# A nanobody against a Bacillales DUF2507 protein

The binder covers a patch of β-strands and an adjoining bit of helix on a DUF2507 domain-containing protein from Bacillales. Lysines, arginines and glutamates dominate this surface, interspersed with threonines and a few hydrophobic side chains.

Target sequence: MSTTNTQNFPLFGYELIRDHVLSSVLGKNEEDILYWCGKELARKFPLYSMEEAVSFFQEAGWGELSIEKQSKDETFYTLTGDPEAMQFDKRCFRLESGFLAAQQEKISGFLTECYDEKKAKRGLVRFHVKWDLKDKL

Starting nanobody (VHH, 116 residues): QVQLVESGGGLVQPRGSLRLSCAASGFTSDIYAWSWYRQAPGKEREMVSTILVNRPYTNYSDSVKGRFTISRDNAKNTVYLHMNSLKPEDTAVYYCNAESNYDSPWGQGTQVTVSS

Backbone model:
Amino acid sequence: MSTTNTQNFPLFGYELIRDHVLSSVLGKNEEDILYWCGKELARKFPLYSMEEAVSFFQEAGWGELSIEKQSKDETFYTLTGDPEAMQFDKRCFRLESGFLAAQQEKISGFLTECYDEKKAKRGLVRFHVKWDLKDKL
Amino acid sequence: QVQLVESGGGLVQPRGSLRLSCAASGFTSDIYAWSWYRQAPGKEREMVSTILVNRPYTNYSDSVKGRFTISRDNAKNTVYLHMNSLKPEDTAVYYCNAESNYDSPWGQGTQVTVSS
Repeated sequence: MSTTNTQNFPLFGYELIRDHVLSSVLGKNEEDILYWCGKELARKFPLYSMEEAVSFFQEAGWGELSIEKQSKDETFYTLTGDPEAMQFDKRCFRLESGFLAAQQEKISGFLTECYDEKKAKRGLVRFHVKWDLKDKL
Repeated sequence: QVQLVESGGGLVQPRGSLRLSCAASGFTSDIYAWSWYRQAPGKEREMVSTILVNRPYTNYSDSVKGRFTISRDNAKNTVYLHMNSLKPEDTAVYYCNAESNYDSPWGQGTQVTVSS
């Protein structure tokens, strides 16, 4: 979370754009297009390390991200936050998945994908970022 | 294999307290979250509380918020549920669940009965 200024933005306004306008416009293509959009955001806002994703998620209002396990070819994350702000039951988290995949790919140099699993009853989303050590960019 | 063993259930009077424990054995290094669920006769299993292993995040269902407290001891691979101000509606079999990267095992359950 930013330490210099916490600006109040109506949660409903964000929800209108993120969960209603985008869903209506993208329709059946929402998951695929948001994944691509997340990758585009990663290109515009490149990180130097995946640890920086924690701060980025807070600043973007995407929630509290934690790096849980890192291996040579995969990393697991958990995402939590205020349920009212996160909309775990409704929101498509492919945007965040694409962002994480593209950042990891740039940093590691290997072809990377990210999968999300919503654990809505528990109030969290699990991200699984996986890259193939044989598919160097 | 991960095995989970719940304990601490029993018969208690209304407004009483109980402390449930759940200990994991086997390959526990990938556990990232613990949950307590409960199932009353004729009802579906429902989430009671969740706690993350690597940071201080907890989540409670509205029905138990303010009365129940989840806690953990990572060194012992154990999760606890402190239940206060118990009501007859809390009567159920309580199950613990460990969420890991590749597996999500359940315990066999412990009965909590709050007599009216």

All structures and effects on binding come from computational prediction, not measurement. Numbering is sequential along each chain and follows no antibody scheme. Each variant is built on the best design so far, the incumbent, and compared with it.

## CDR1 and CDR2 along the strands

Swapping D to Q at position 30, in CDR1, is expected to reduce affinity. Binder D30 rests against target K69 and forms a salt bridge with it, whereas the variant cannot be placed reliably. Glutamine is neutral, so loss of the charge pair is a plausible cause.

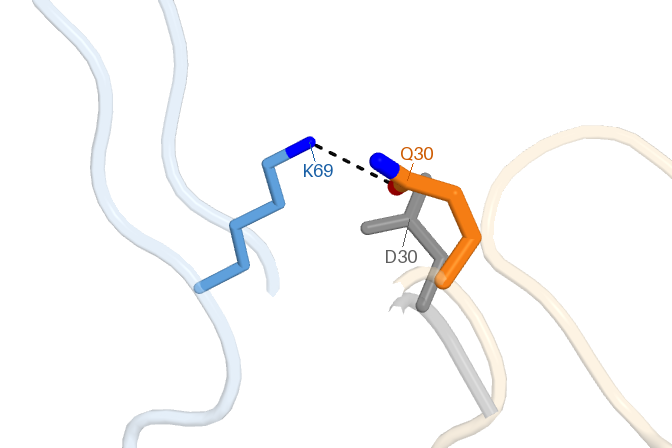
D to Q at position 30 beside target K69, with the old side chain gray, the new one orange and target residues blue. The close-ups each come from a single predicted structure, whose polar contacts are dashed; a bond that most other predictions lack is treated as absent in the text.

Predicted affinity also falls with N to R at position 54, in CDR2. Binder N54 hydrogen-bonds to target E68. Arginine could in principle pair with that glutamate, but no dependable binding geometry emerges. It may be too long, or repelled by target K69 next door.

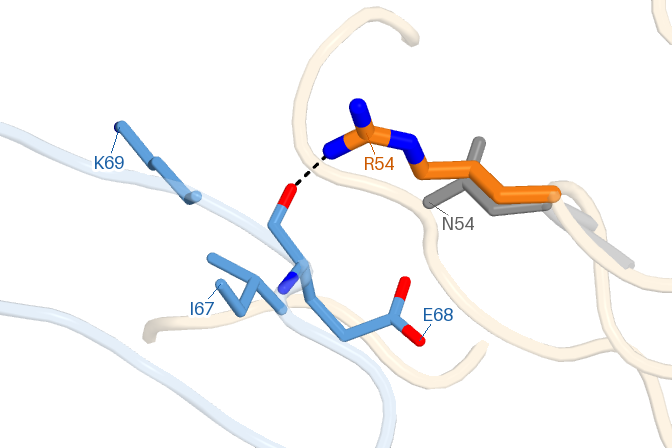
N to R at position 54, with target I67, E68 and K69.

Changing Y to I at position 32, in CDR1, is expected to weaken binding. The binder's tyrosine lies against target T78 and R126, while the isoleucine variant's placement is uncertain. A shorter, branched side chain probably cannot cover the same surface as the ring.

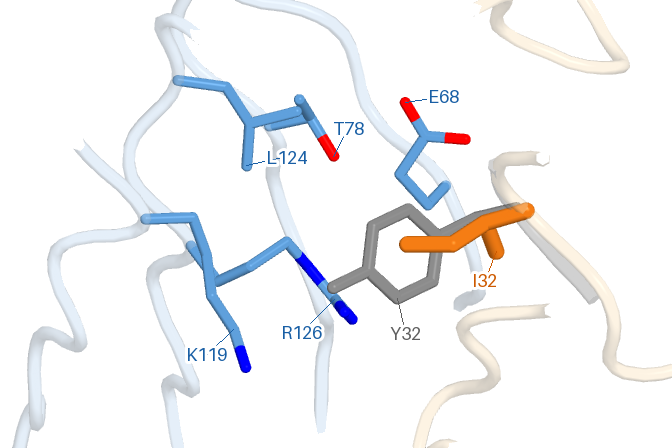
Y to I at position 32, with target T78, L124 and R126.

## Around target R122

The swap S to Q at position 35, in CDR1, lowers predicted affinity. Binder S35 hydrogen-bonds to target R122, which also meets binder Y37, T50, N97 and E99. The variant's contacts are unresolved, but glutamine may be too large for such crowded surroundings.

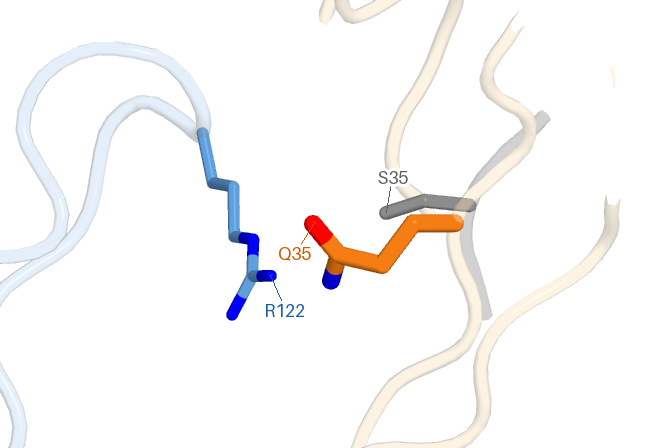
S to Q at position 35, with target R122.

With S to A at position 35, affinity is again expected to drop. This complex is uncertain too, though bulk cannot be the problem: alanine simply removes the hydroxyl that bonds to target R122. Together, the two swaps suggest a need for a side chain that is both small and polar.

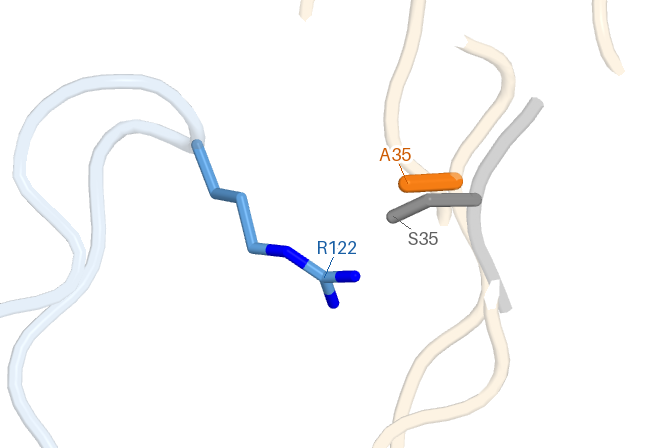
S to A at position 35, with target R122.

Swapping E to D at position 99, in CDR3, is expected to enhance affinity. Aspartate keeps the salt bridges to target K119 and R122, although glutamate's packing against them is lost. Elsewhere, binder R55 gains a hydrogen bond to target T78. The shorter acid may let the binder settle more favorably while preserving both charge pairs. This variant replaces the starting design as the incumbent.

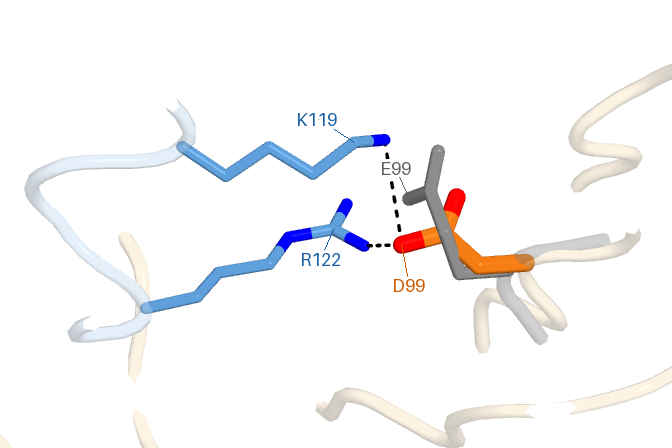
E to D at position 99, with target K119 and R122.

## The surface around target T78 and T80

A large reduction in affinity is predicted for L to I at position 52, in CDR2. Binder L52 only grazes target T78, T80 and L124, and the variant has no trustworthy pose. Such light contacts do not explain the size of the loss, though branching nearer the backbone might disturb the loop.

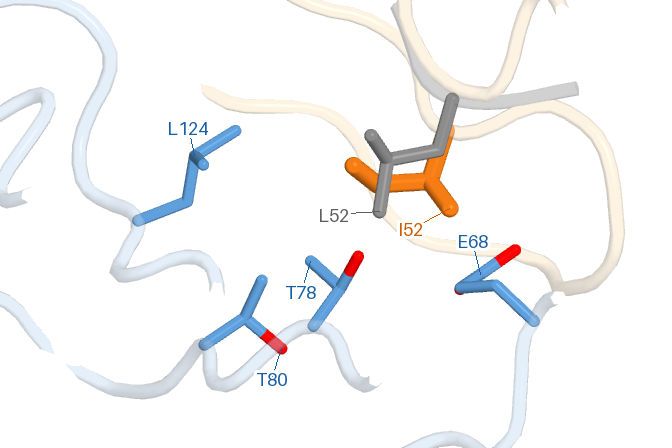
L to I at position 52, with target T78, T80 and L124.

Changing Y to T at position 32 is expected to reduce affinity sharply. In the incumbent, the tyrosine lies against target E68, T78 and R126; with threonine, the binding geometry is unclear. As with isoleucine, a small branched residue seems a poor substitute for a broad ring.

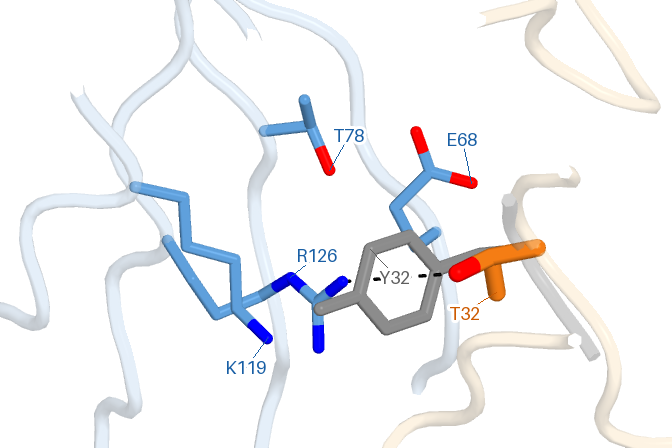
Y to T at position 32, with target E68, T78 and R126.

Predicted affinity rises with Y to W at position 57, in CDR2. Tyrosine contacts target T80 and hydrogen-bonds to the backbone of target R122 and G123. Tryptophan gives up those bonds but spreads over target T80, G123 and L124, and the wider packing apparently outweighs the loss. W57 is carried forward alongside D99.

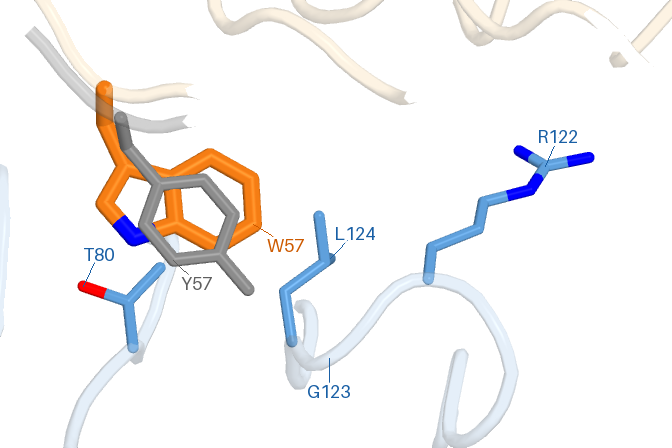
Y to W at position 57, with target T80, R122, G123 and L124.

The swap R to I at position 55, also in CDR2, is expected to enhance affinity. Arginine forms a salt bridge and a backbone hydrogen bond with target E64, touches target S66 and hydrogen-bonds to target T78 and T80. Isoleucine instead sits against target S66 and E68, and binder L52 now packs against target T78.

Three other binder contacts disappear: Y32 with target T78, N54 with target E68, and Y102 with target E74. A compact nonpolar group may suit this strand surface better than a flexible arginine whose polar bonds compete with water. I55 joins the incumbent.

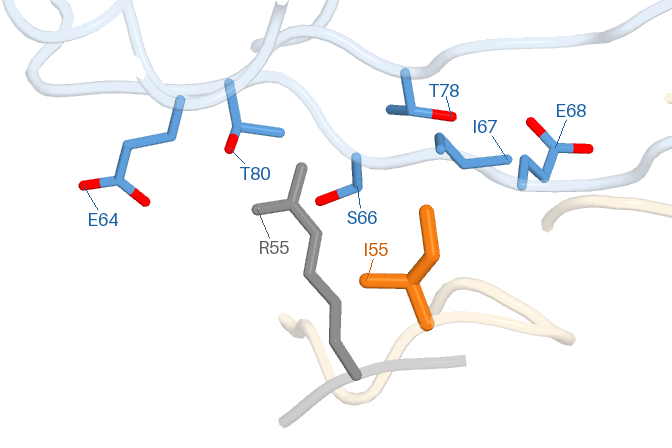
R to I at position 55, with target E64, S66, E68 and T78.

## Polar contacts across the loops

Swapping S to A at position 104, in CDR3, is expected to reduce affinity greatly. The incumbent's serine hydrogen-bonds to target K119, whereas alanine makes no lasting target contact. The bond from binder N101 to target R126 also vanishes, suggesting that the hydroxyl helps position the loop.

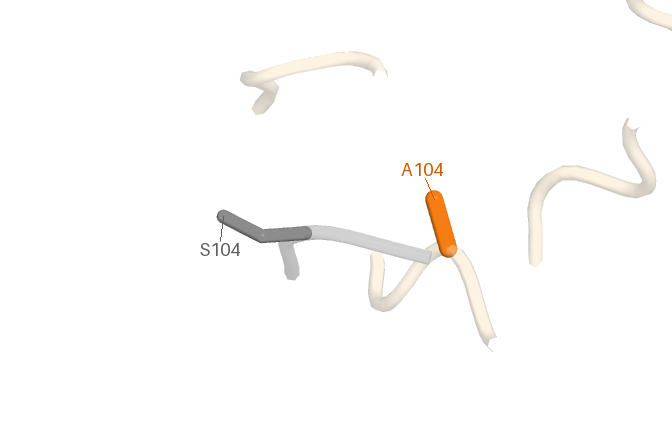
S to A at position 104, with the old binder superimposed on the new pose.

One variant combines D to N at position 30 with N to Q at position 59, and its predicted affinity falls steeply. In the incumbent, D30 only brushes target K69, while N59 in CDR2 hydrogen-bonds to the backbone of target R122. The new complex is too uncertain to read. The lost charge, the longer amide or both could be responsible, since neither swap is tested alone.

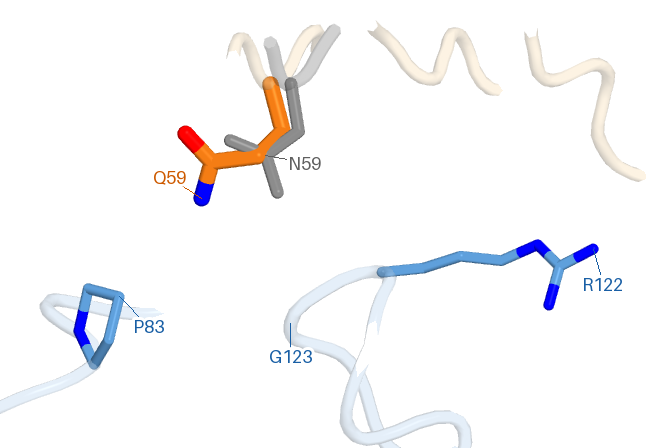
N to Q at position 59, with target P83, R122 and G123.

## Along target K119 to R126

With R replacing the ring, Y to R at position 32 is expected to reduce affinity substantially. The tyrosine now contacts target E68 and R126, and the variant yields no reliable arrangement. Arginine lacks an aromatic ring and would bring positive charge near target K119 and R126, either of which could be unfavorable.

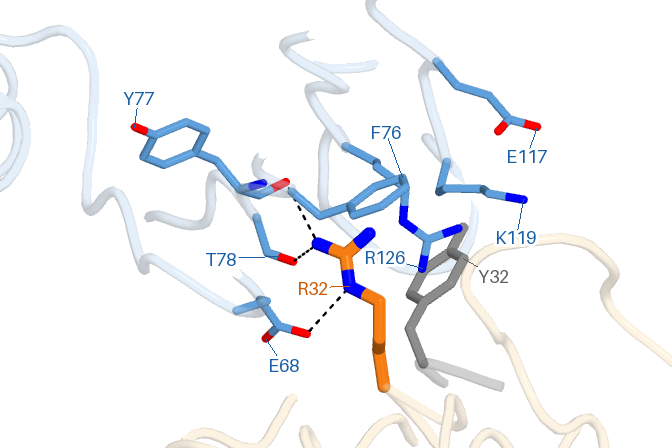
Y to R at position 32, with target E68, E117, K119 and R126.

Pairing Y to W at position 32 with A to L at position 33 is expected to enhance affinity greatly. Where tyrosine meets target E68 and R126, tryptophan lies against target K119, L124 and R126. Binder A33 has no persistent contact, but leucine reaches target R122 and L124. Binder I55 also gains contact with target T78, while binder M47 loses contact with target K121.

The larger CDR1 side chains plausibly bury the target's leucine and the hydrocarbon stems of its basic residues, although their separate contributions are unknown. Both swaps enter the incumbent.

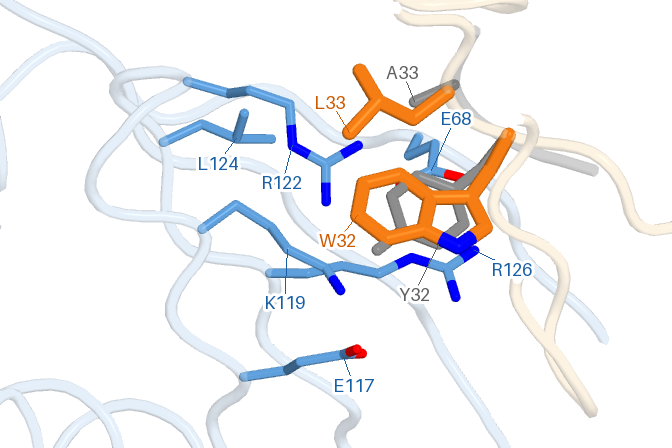
Y to W at position 32 and A to L at position 33, with target K119, R122, L124 and R126.

Reverting W to Y at position 57 lowers predicted affinity. Tyrosine keeps the contact with target T80 and recovers a hydrogen bond to the backbone of target G123, but loses the packing against target G123 and L124. This supports the inference that coverage matters more here than hydrogen bonding, and W57 stays.

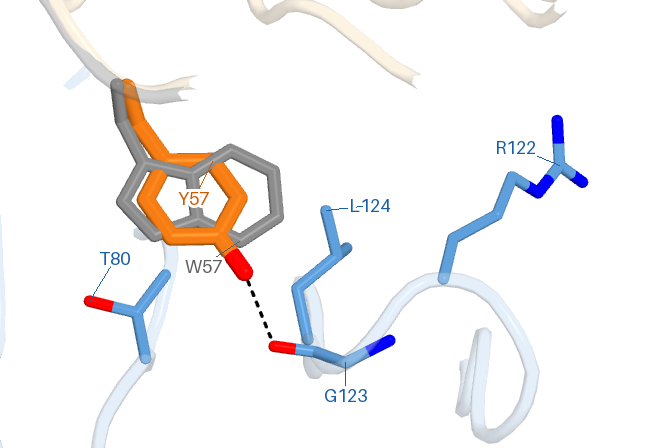
W to Y at position 57, with target T80, G123 and L124.

## The whole interface

The best design carries five swaps: Y to W at position 32, A to L at 33, R to I at 55, Y to W at 57 and E to D at 99. Its interface is modelled with confidence, and its expected affinity is far above that of the start.

Final sequence: QVQLVESGGGLVQPRGSLRLSCAASGFTSDIWLWSWYRQAPGKEREMVSTILVNIPWTNYSDSVKGRFTISRDNAKNTVYLHMNSLKPEDTAVYYCNADSNYDSPWGQGTQVTVSS

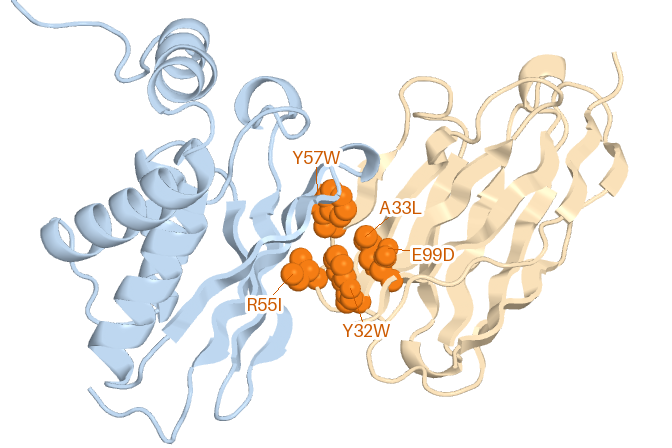
The final complex, with the target pale blue, the binder pale orange and side chains that differ from the start as orange spheres.

The predictions favor broad nonpolar coverage around target L124, supplied by binder W57 and the pairing of W32 with L33. On the neighboring strands, they favor aliphatic packing against target T78, with leucine at binder position 52 and isoleucine at 55.

They also favor polar partners for the target's basic residues. A short acid at binder position 99 bridges target K119 and R122, and binder S35, Y37, N59 and N97 hydrogen-bond to that same arginine. Binder D30 pairs with target K69, and binder N101 bonds to target R126.

On the binder, the predictions argue against small branched residues or arginine at 32, isoleucine at 52, arginine at 54, and glutamine at 30 or 35, as well as N30 combined with Q59. They likewise disfavor removing the hydroxyl at 35 or 104, although S104 is not among the final design's direct contacts.